# Tuning a minibinder against a Bro-N domain-containing protein

A tryptophan sits in a loop of this bacterial Bro-N domain-containing protein, within a site made largely of β-strands. A 78-residue minibinder is modelled against that site and changed a few residues at a time, with each mutant built on, and compared with, the current lead. All structures and binding outcomes here are computed, and none was measured.

Target sequence: MNEIEIYKSPDNKIELQVNLENETVWLSQKQMAELFDKDSNTIGLHLKNIYSEQELIEKSTTEFFSVVQTEGKRKVTRNIKYFNLDAIISVGYRVNSKRGTQFRQWATQRLKDYPANFKTAA

Starting binder: DSREFVAQRPFKGKGFLNLEYDKEKKTYVFQIVSKKGGEPLTVPADKIKNLKDFEKYLKENPKFDKKYKKQLEELENQ

The predicted pose of the binder on its target:
Amino acid sequence: MNEIEIYKSPDNKIELQVNLENETVWLSQKQMAELFDKDSNTIGLHLKNIYSEQELIEKSTTEFFSVVQTEGKRKVTRNIKYFNLDAIISVGYRVNSKRGTQFRQWATQRLKDYPANFKTAA
Amino acid sequence: DSREFVAQRPFKGKGFLNLEYDKEKKTYVFQIVSKKGGEPLTVPADKIKNLKDFEKYLKENPKFDKKYKKQLEELENQ
Repeated sequence: MNEIEIYKSPDNKIELQVNLENETVWLSQKQMAELFDKDSNTIGLHLKNIYSEQELIEKSTTEFFSVVQTEGKRKVTRNIKYFNLDAIISVGYRVNSKRGTQFRQWATQRLKDYPANFKTAA
Repeated sequence: DSREFVAQRPFKGKGFLNLEYDKEKKTYVFQIVSKKGGEPLTVPADKIKNLKDFEKYLKENPKFDKKYKKQLEELENQ
């Protein structure tokens, strides 16, 4: 078994490759909305509650990354906030969707296999 | 809006690779996301549909693999 764990959404539209040993996954709010099949505003409310309830600390679970996008012949650079795996898992435990349920089951199994990598207390 | 998130792969360093599908152009776009931002890499839709296909594509296309690894090396120097 190699070090990469793979999550696939139930409809096989989204795949995340996660290195449990030394790397994390990063998703923007929009990408989490796609992952969990929820609108972005719903994801935003979950994130707000996660941080206001001090479940996680925003500074240690977010990062800004530069994204170069091509629209027509133009290149546009955007600075976008991304959320790490801890934040993604916490959102996953708050969403009510088929994709949310599948992600929680996947994440829970990985906690049993690699407890040091998933230190999210319920 | 025309692009859907398809997959993400981590790599060594301080960045990651997003695979997106552009519904209007019917192409896959590999967006390298980093502190500096990386040039998007495009692959025809008939060649790949997922990250497993992308890894096969790299093995079969050495010039593309060289471009990909060059961008990864740049990310490690952030």

Replacements always refer to the binder, and the residues they touch belong to the target. At the outset, the binder's first strand pairs with the target at Glu15 and Gln17, and its third strand pairs at Ser66.

## 1. Arg3Asn + Gln8Leu + Leu51Met

In the first strand, Arg3 grazes target Thr70, while Gln8 pairs with Glu15 and Gln17 and hydrogen-bonds to the Trp26 backbone. Helical Leu51 rests on Gln17. Predicted binding is sharply reduced.

Leu8 finds target Leu16, Val25 and Leu27 but loses the bonds to Trp26 and Glu15. Asn3 has no steady partner, and Met51 only brushes the target. Hydrophobic packing may be a poor substitute for glutamine's hydrogen bond.

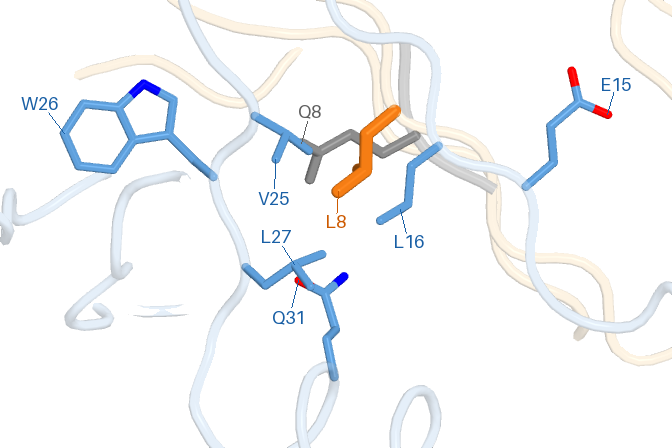
Gln8Leu near target Leu16, Val25, Trp26 and Leu27, with the old side chain gray, the new one orange and target residues blue. Dashes in these pictures mark polar contacts in a single prediction; the description keeps to bonds found in a majority of the models.

## 2. Phe5His + Pro10Asn + Ser34Val

Phe5 packs against target Ile14, Leu16, Leu27 and Gln31, Pro10 lies on Gln17, and Ser34 pairs with Ser66. This combination is expected to hurt.

Val34 keeps the pairing and Asn10 bonds to the Thr24 backbone, but His5 merely skims its neighbors. A smaller, polar ring probably suits this largely hydrophobic patch less well.

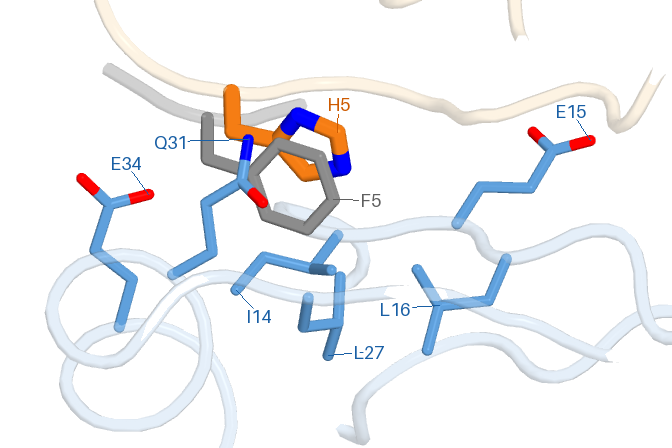
Phe5His beside target Ile14, Leu16, Leu27 and Gln31.

## 3. Pro10Tyr + Val33Trp

Pro10 touches target Gln17, and third-strand Val33 sits against Phe65, Val67 and Tyr82. Computed binding goes down steeply.

No reliable pose emerges. Either large ring could be crowding a spot previously filled by a compact residue.

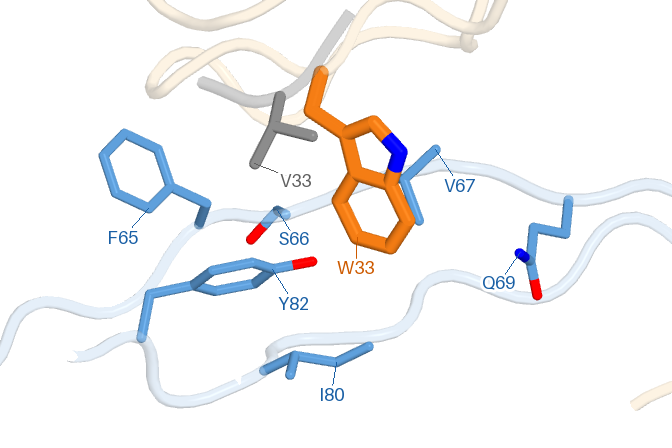
Val33Trp with target Phe65, Val67 and Tyr82.

## 4. Phe5Tyr + Glu20Gln

Phe5 covers the patch around target Leu16, while second-strand Glu20 just reaches Gln31. The mutant is inferior by the score.

Tyr5 keeps the packing and adds a bond to the Glu15 backbone, and Gln20 stays marginal. The contacts do not explain the loss, though burying a hydroxyl might be costly.

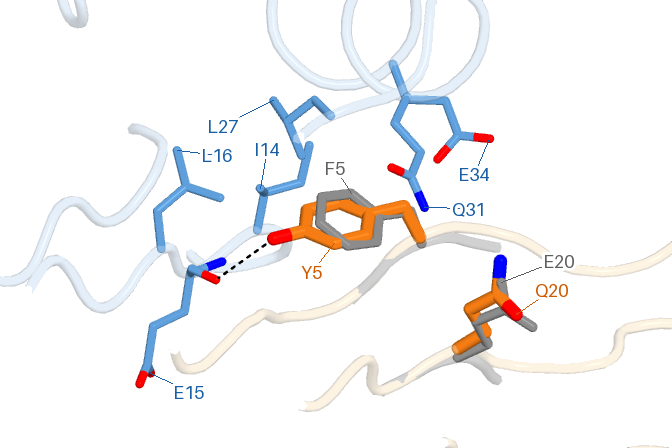
Phe5Tyr and Glu20Gln, with target Ile14, Glu15, Leu16 and Gln31.

## 5. Glu4Gln + Arg9Lys + Pro10Thr

Along the first strand, Glu4 brushes target Glu34, Arg9 brushes Gln17, and Pro10 packs against Gln17. Predicted binding is improved, and all three enter the current lead.

Gln4 remains peripheral, Lys9 settles onto Gln17, and Thr10 pairs with the Gln17 backbone and bonds to that of Asn19. Proline has no backbone NH, so its replacement plausibly lets the strand pairing extend, although the three changes are not separated.

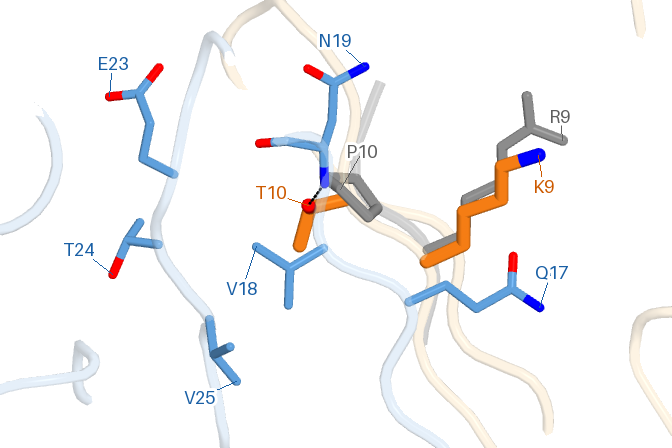
Pro10Thr and Arg9Lys along target Gln17, Val18 and Asn19.

## 6. Arg3Ser + Asn18Gln

Arg3 now bonds through its backbone to target Lys30, and second-strand Asn18 lightly touches Gln31 and Tyr82. The pair is predicted to stabilize the complex and is carried forward.

Ser3 retains the backbone bond, while Gln18 hydrogen-bonds to target Gln31. The extra methylene may bring the amide within reach, and dropping arginine could also ease repulsion near Lys30.

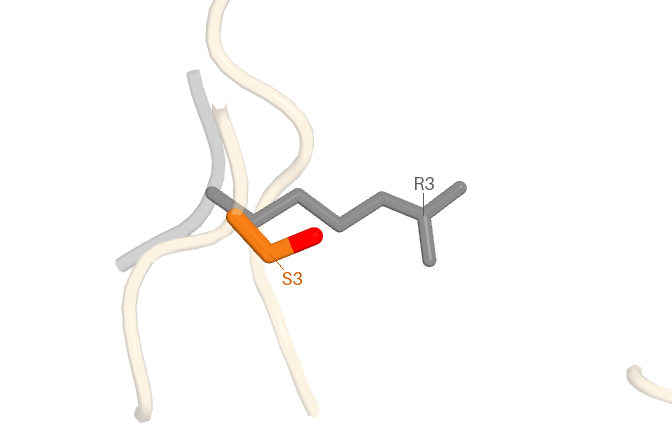
Arg3Ser, with no target residue close enough to be drawn.

## 7. Asn50Ser + Leu51Ile

Loop residue Asn50 has no lasting target contact, and Leu51 leans on Gln17. Predicted binding is essentially unchanged, so the current lead stays.

Ser50 is equally detached and Ile51 still packs on Gln17, leaving both roles much as they were.

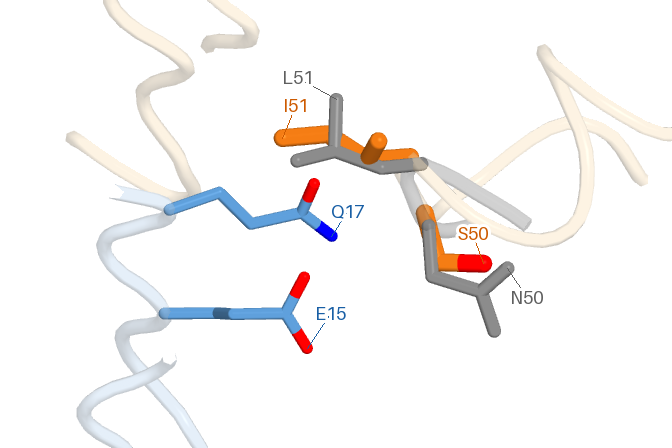
Leu51Ile and Asn50Ser, with target Glu15 and Gln17.

## 8. Leu51Ile + Glu76Ala

Leu51 contacts target Gln17, whereas Glu76, in the second helix, has no steady partner. Computed binding goes down.

This time Ile51 hardly reaches Gln17, and Ala76 stays off the target. Since isoleucine also appeared in the previous, neutral mutant, it cannot simply take the blame.

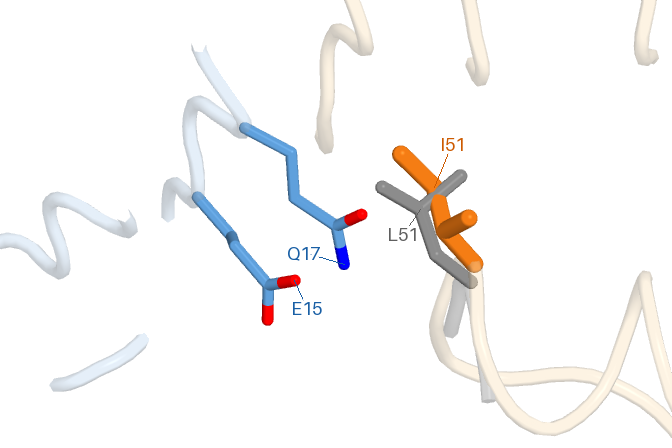
Leu51Ile next to target Glu15 and Gln17.

## 9. Gln4Lys + Gln18Phe

Gln4 grazes target Glu34, and Gln18 hydrogen-bonds to target Gln31. These replacements are expected to hurt badly.

The complex cannot be placed with confidence. Phenylalanine cannot make the amide's hydrogen bond and adds bulk, a plausible cause, though Lys4 may contribute.

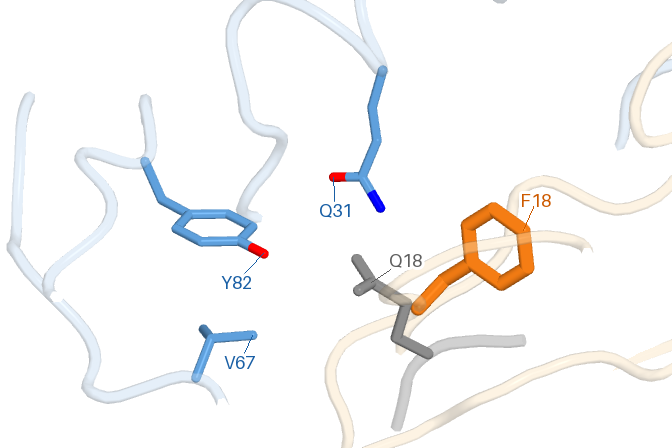
Gln18Phe near target Gln31, Val67 and Tyr82.

## 10. Lys9Val + Gly15Ile

Lys9 lies along target Gln17, and Gly15, in the second strand, barely meets Phe65. The result is far inferior by the score.

There is no dependable pose to inspect. Isoleucine may need room or a backbone shape unavailable at this glycine, and valine may be too short to cover Gln17.

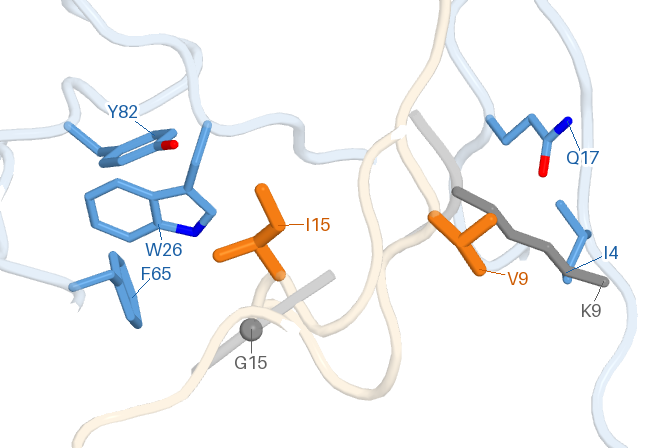
Gly15Ile and Lys9Val, with target Gln17, Trp26 and Phe65.

## 11. Gln8Phe + Thr10Glu + Lys14Glu

Gln8 and Thr10 pair with the target strand and bond to the backbone at Trp26, Asn19 and Thr24. Loop residue Lys14 packs on Phe65 and forms a salt bridge with Glu63. Together the replacements are predicted to destabilize the complex severely.

Phe8 and Glu10 keep only packing, on Gln17 and Thr24 respectively, and Glu14 loses the salt bridge. Lost strand pairing and an acid placed near Glu63 probably both count.

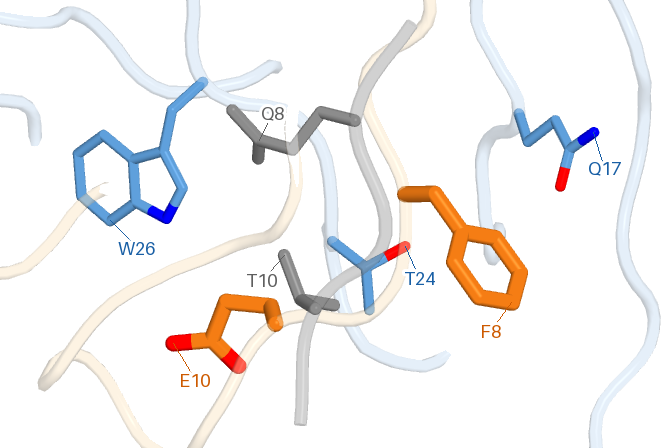
Gln8Phe and Thr10Glu near target Gln17, Thr24 and Trp26, with the old binder laid onto the new pose.

## 12. Phe16Met + Pro40Glu

Second-strand Phe16 nestles among target Trp26, Phe65 and Tyr82, and loop residue Pro40 touches Val68. Predicted binding is reduced.

Met16 meets the same three rings, and Glu40 adds contacts with Gln69 and Thr70. Those gains leave the drop unexplained, but aromatic packing or proline's rigidity may be missed.

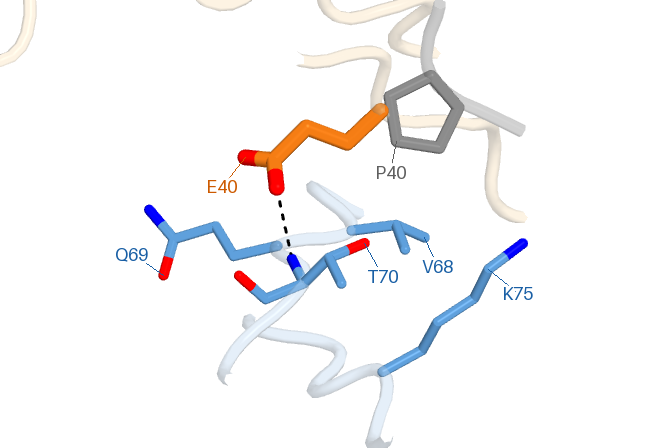
Pro40Glu beside target Val68, Gln69 and Thr70.

## 13. Phe5Val + Leu51Phe

Phe5 spans target Ile14, Leu16, Leu27 and Gln31, while Leu51 rests against Gln17. Computed binding goes down a long way.

Val5 retains only Gln31, Phe51 scarcely touches Gln17, and binder Thr10 loses its strand pairing. Valine is hydrophobic but looks too small to fill the patch.

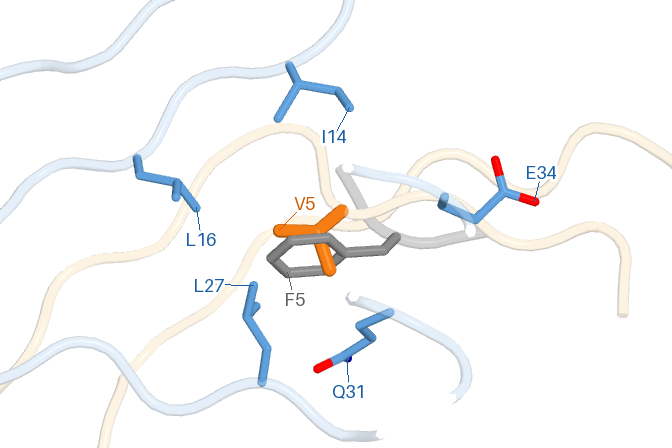
Phe5Val facing target Ile14, Leu16, Leu27 and Gln31.

## 14. Phe5Tyr + Phe16Leu

Phe5 occupies the target's Leu16 patch, and Phe16 sits in the aromatic cluster around Trp26. Predicted binding is greatly reduced.

Leu16 of the binder still reaches all three rings, but Tyr5 now only grazes Lys13 and Ile14. Tyrosine stayed packed in mutant 4, so the displacement may depend on the other sequence differences.

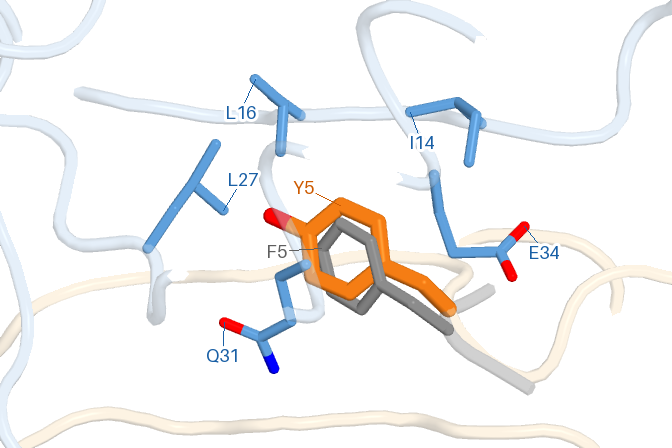
Phe5Tyr with target Ile14, Leu16, Leu27 and Gln31.

## 15. Phe11Ser + Lys14Trp

In the loop after the first strand, Phe11 brushes target Asn19 and Asn22, and Lys14 engages Glu63 and Phe65. The mutant is much inferior by the score.

Its binding mode is too uncertain to read. Tryptophan cannot form the salt bridge, and either replacement might reshape the loop.

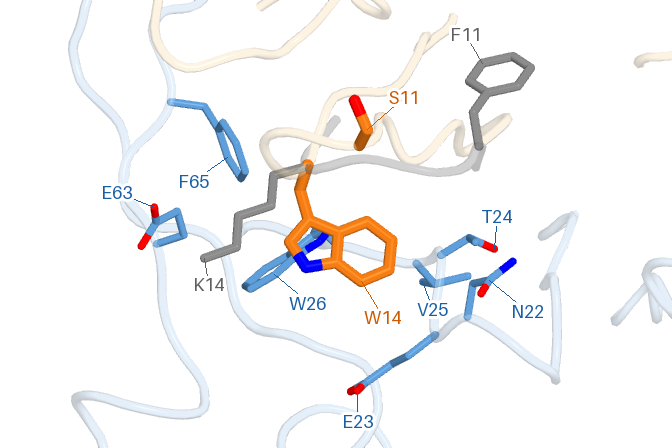
Lys14Trp and Phe11Ser, with target Asn22, Trp26, Glu63 and Phe65.

## 16. Gln8Leu + Gln31Ser

Gln8 bonds to the target backbone at Glu15, Gln17 and Trp26. The binder's third-strand Gln31 packs on Val67 and Val68 and bonds to the Val68 backbone. Replacing both is expected to hurt greatly.

The pose shifts, with Leu8 barely touching Gln17 and Ser31 out of steady contact. Each glutamine seems to supply a combination of reach and hydrogen bonding that its substitute lacks.

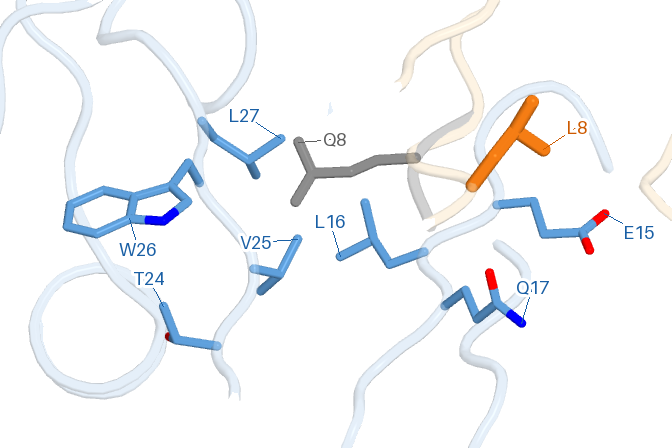
Gln8Leu near target Glu15, Gln17 and Trp26.

## 17. Asn50Ser + Gln71Arg

Neither Asn50 in its loop nor Gln71 in the second helix touches the target consistently. Computed binding goes up, and both replacements join the current lead.

The new residues also stay off the target. Elsewhere, binder Lys36 gains backbone pairing with Phe64 and packing on Phe64 and Asn79, while Lys35 loses a salt bridge to Glu63 and Thr10 its bond to Thr24. Any benefit is presumably indirect.

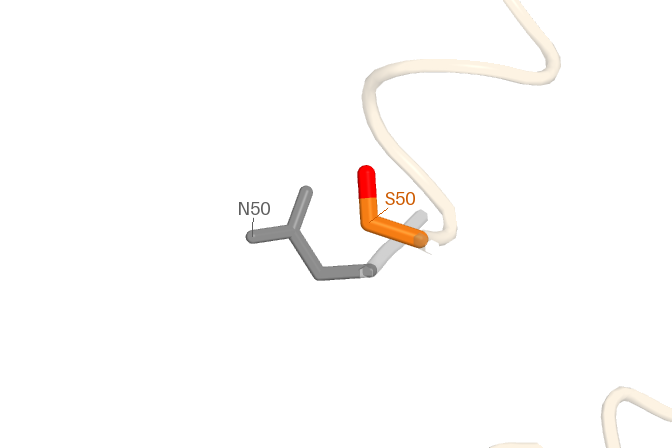
Asn50Ser, with no target residue near enough to show.

## 18. Lys9Ile + Gln31Leu

Lys9 packs along target Gln17, and binder Gln31 holds Val67 and Val68. The change is predicted to destabilize the complex strongly.

Ile9 hardly touches Gln17, while Leu31 keeps Val67 but loses both packing and hydrogen bonding at Val68. Binder Lys14 also lets go of Glu63. Long side chains with polar tips appear to suit both replaced positions better.

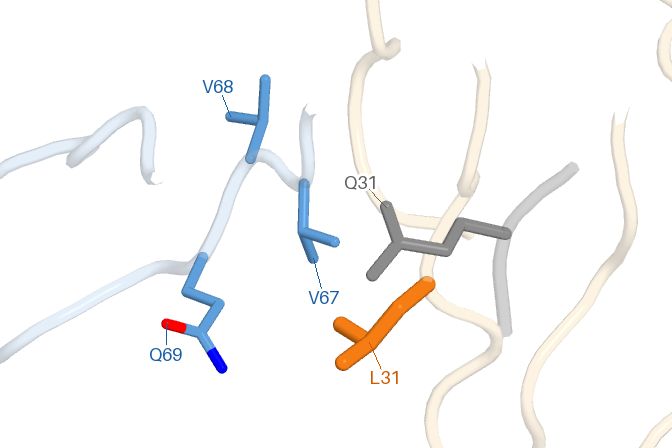
Gln31Leu against target Val67, Val68 and Gln69.

## What this target wants from a binder

The best design overall is mutant 17, carrying Arg3Ser + Glu4Gln + Arg9Lys + Pro10Thr + Asn18Gln + Asn50Ser + Gln71Arg. Its predicted binding is far better than the starting binder's, and its interface is modelled with confidence.

Final binder: DSSQFVAQKTFKGKGFLQLEYDKEKKTYVFQIVSKKGGEPLTVPADKIKSLKDFEKYLKENPKFDKKYKKRLEELENQ

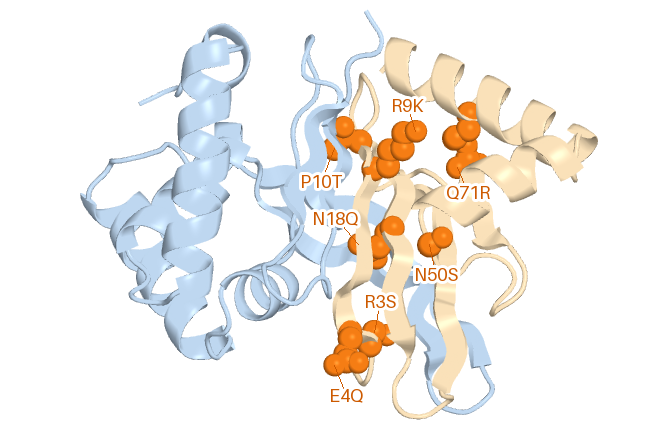
The whole final complex, with the target pale blue, the binder pale orange and side chains that differ from the start as orange spheres.

Every mutant changed several residues, so preferences at single positions are inferences. The predictions favor backbone pairing on two fronts: binder residues 6, 8 and 10 with target Glu15 and Gln17, and binder residues 34 and 36 with Ser66 and Phe64. At position 10 they favor threonine, which is compact and offers both a backbone NH and a hydroxyl.

For packing, they favor phenylalanine at binder position 5, on the Ile14, Leu16 and Leu27 patch, and at 16, among Trp26, Phe65 and Tyr82. Valine at 33 and leucine at 51 supply smaller contacts. For polar contacts, they favor glutamine at 8 and 31 to reach the Trp26 and Val68 backbones, and at 18 to reach target Gln31 and Tyr82. Lysine suits 9, along Gln17, and 14, opposite Glu63.

The predictions argue against trading those glutamines or lysines for hydrophobic residues, shrinking Phe5 or making it polar, placing an acid at 14, and adding bulk at Gly15 or Val33.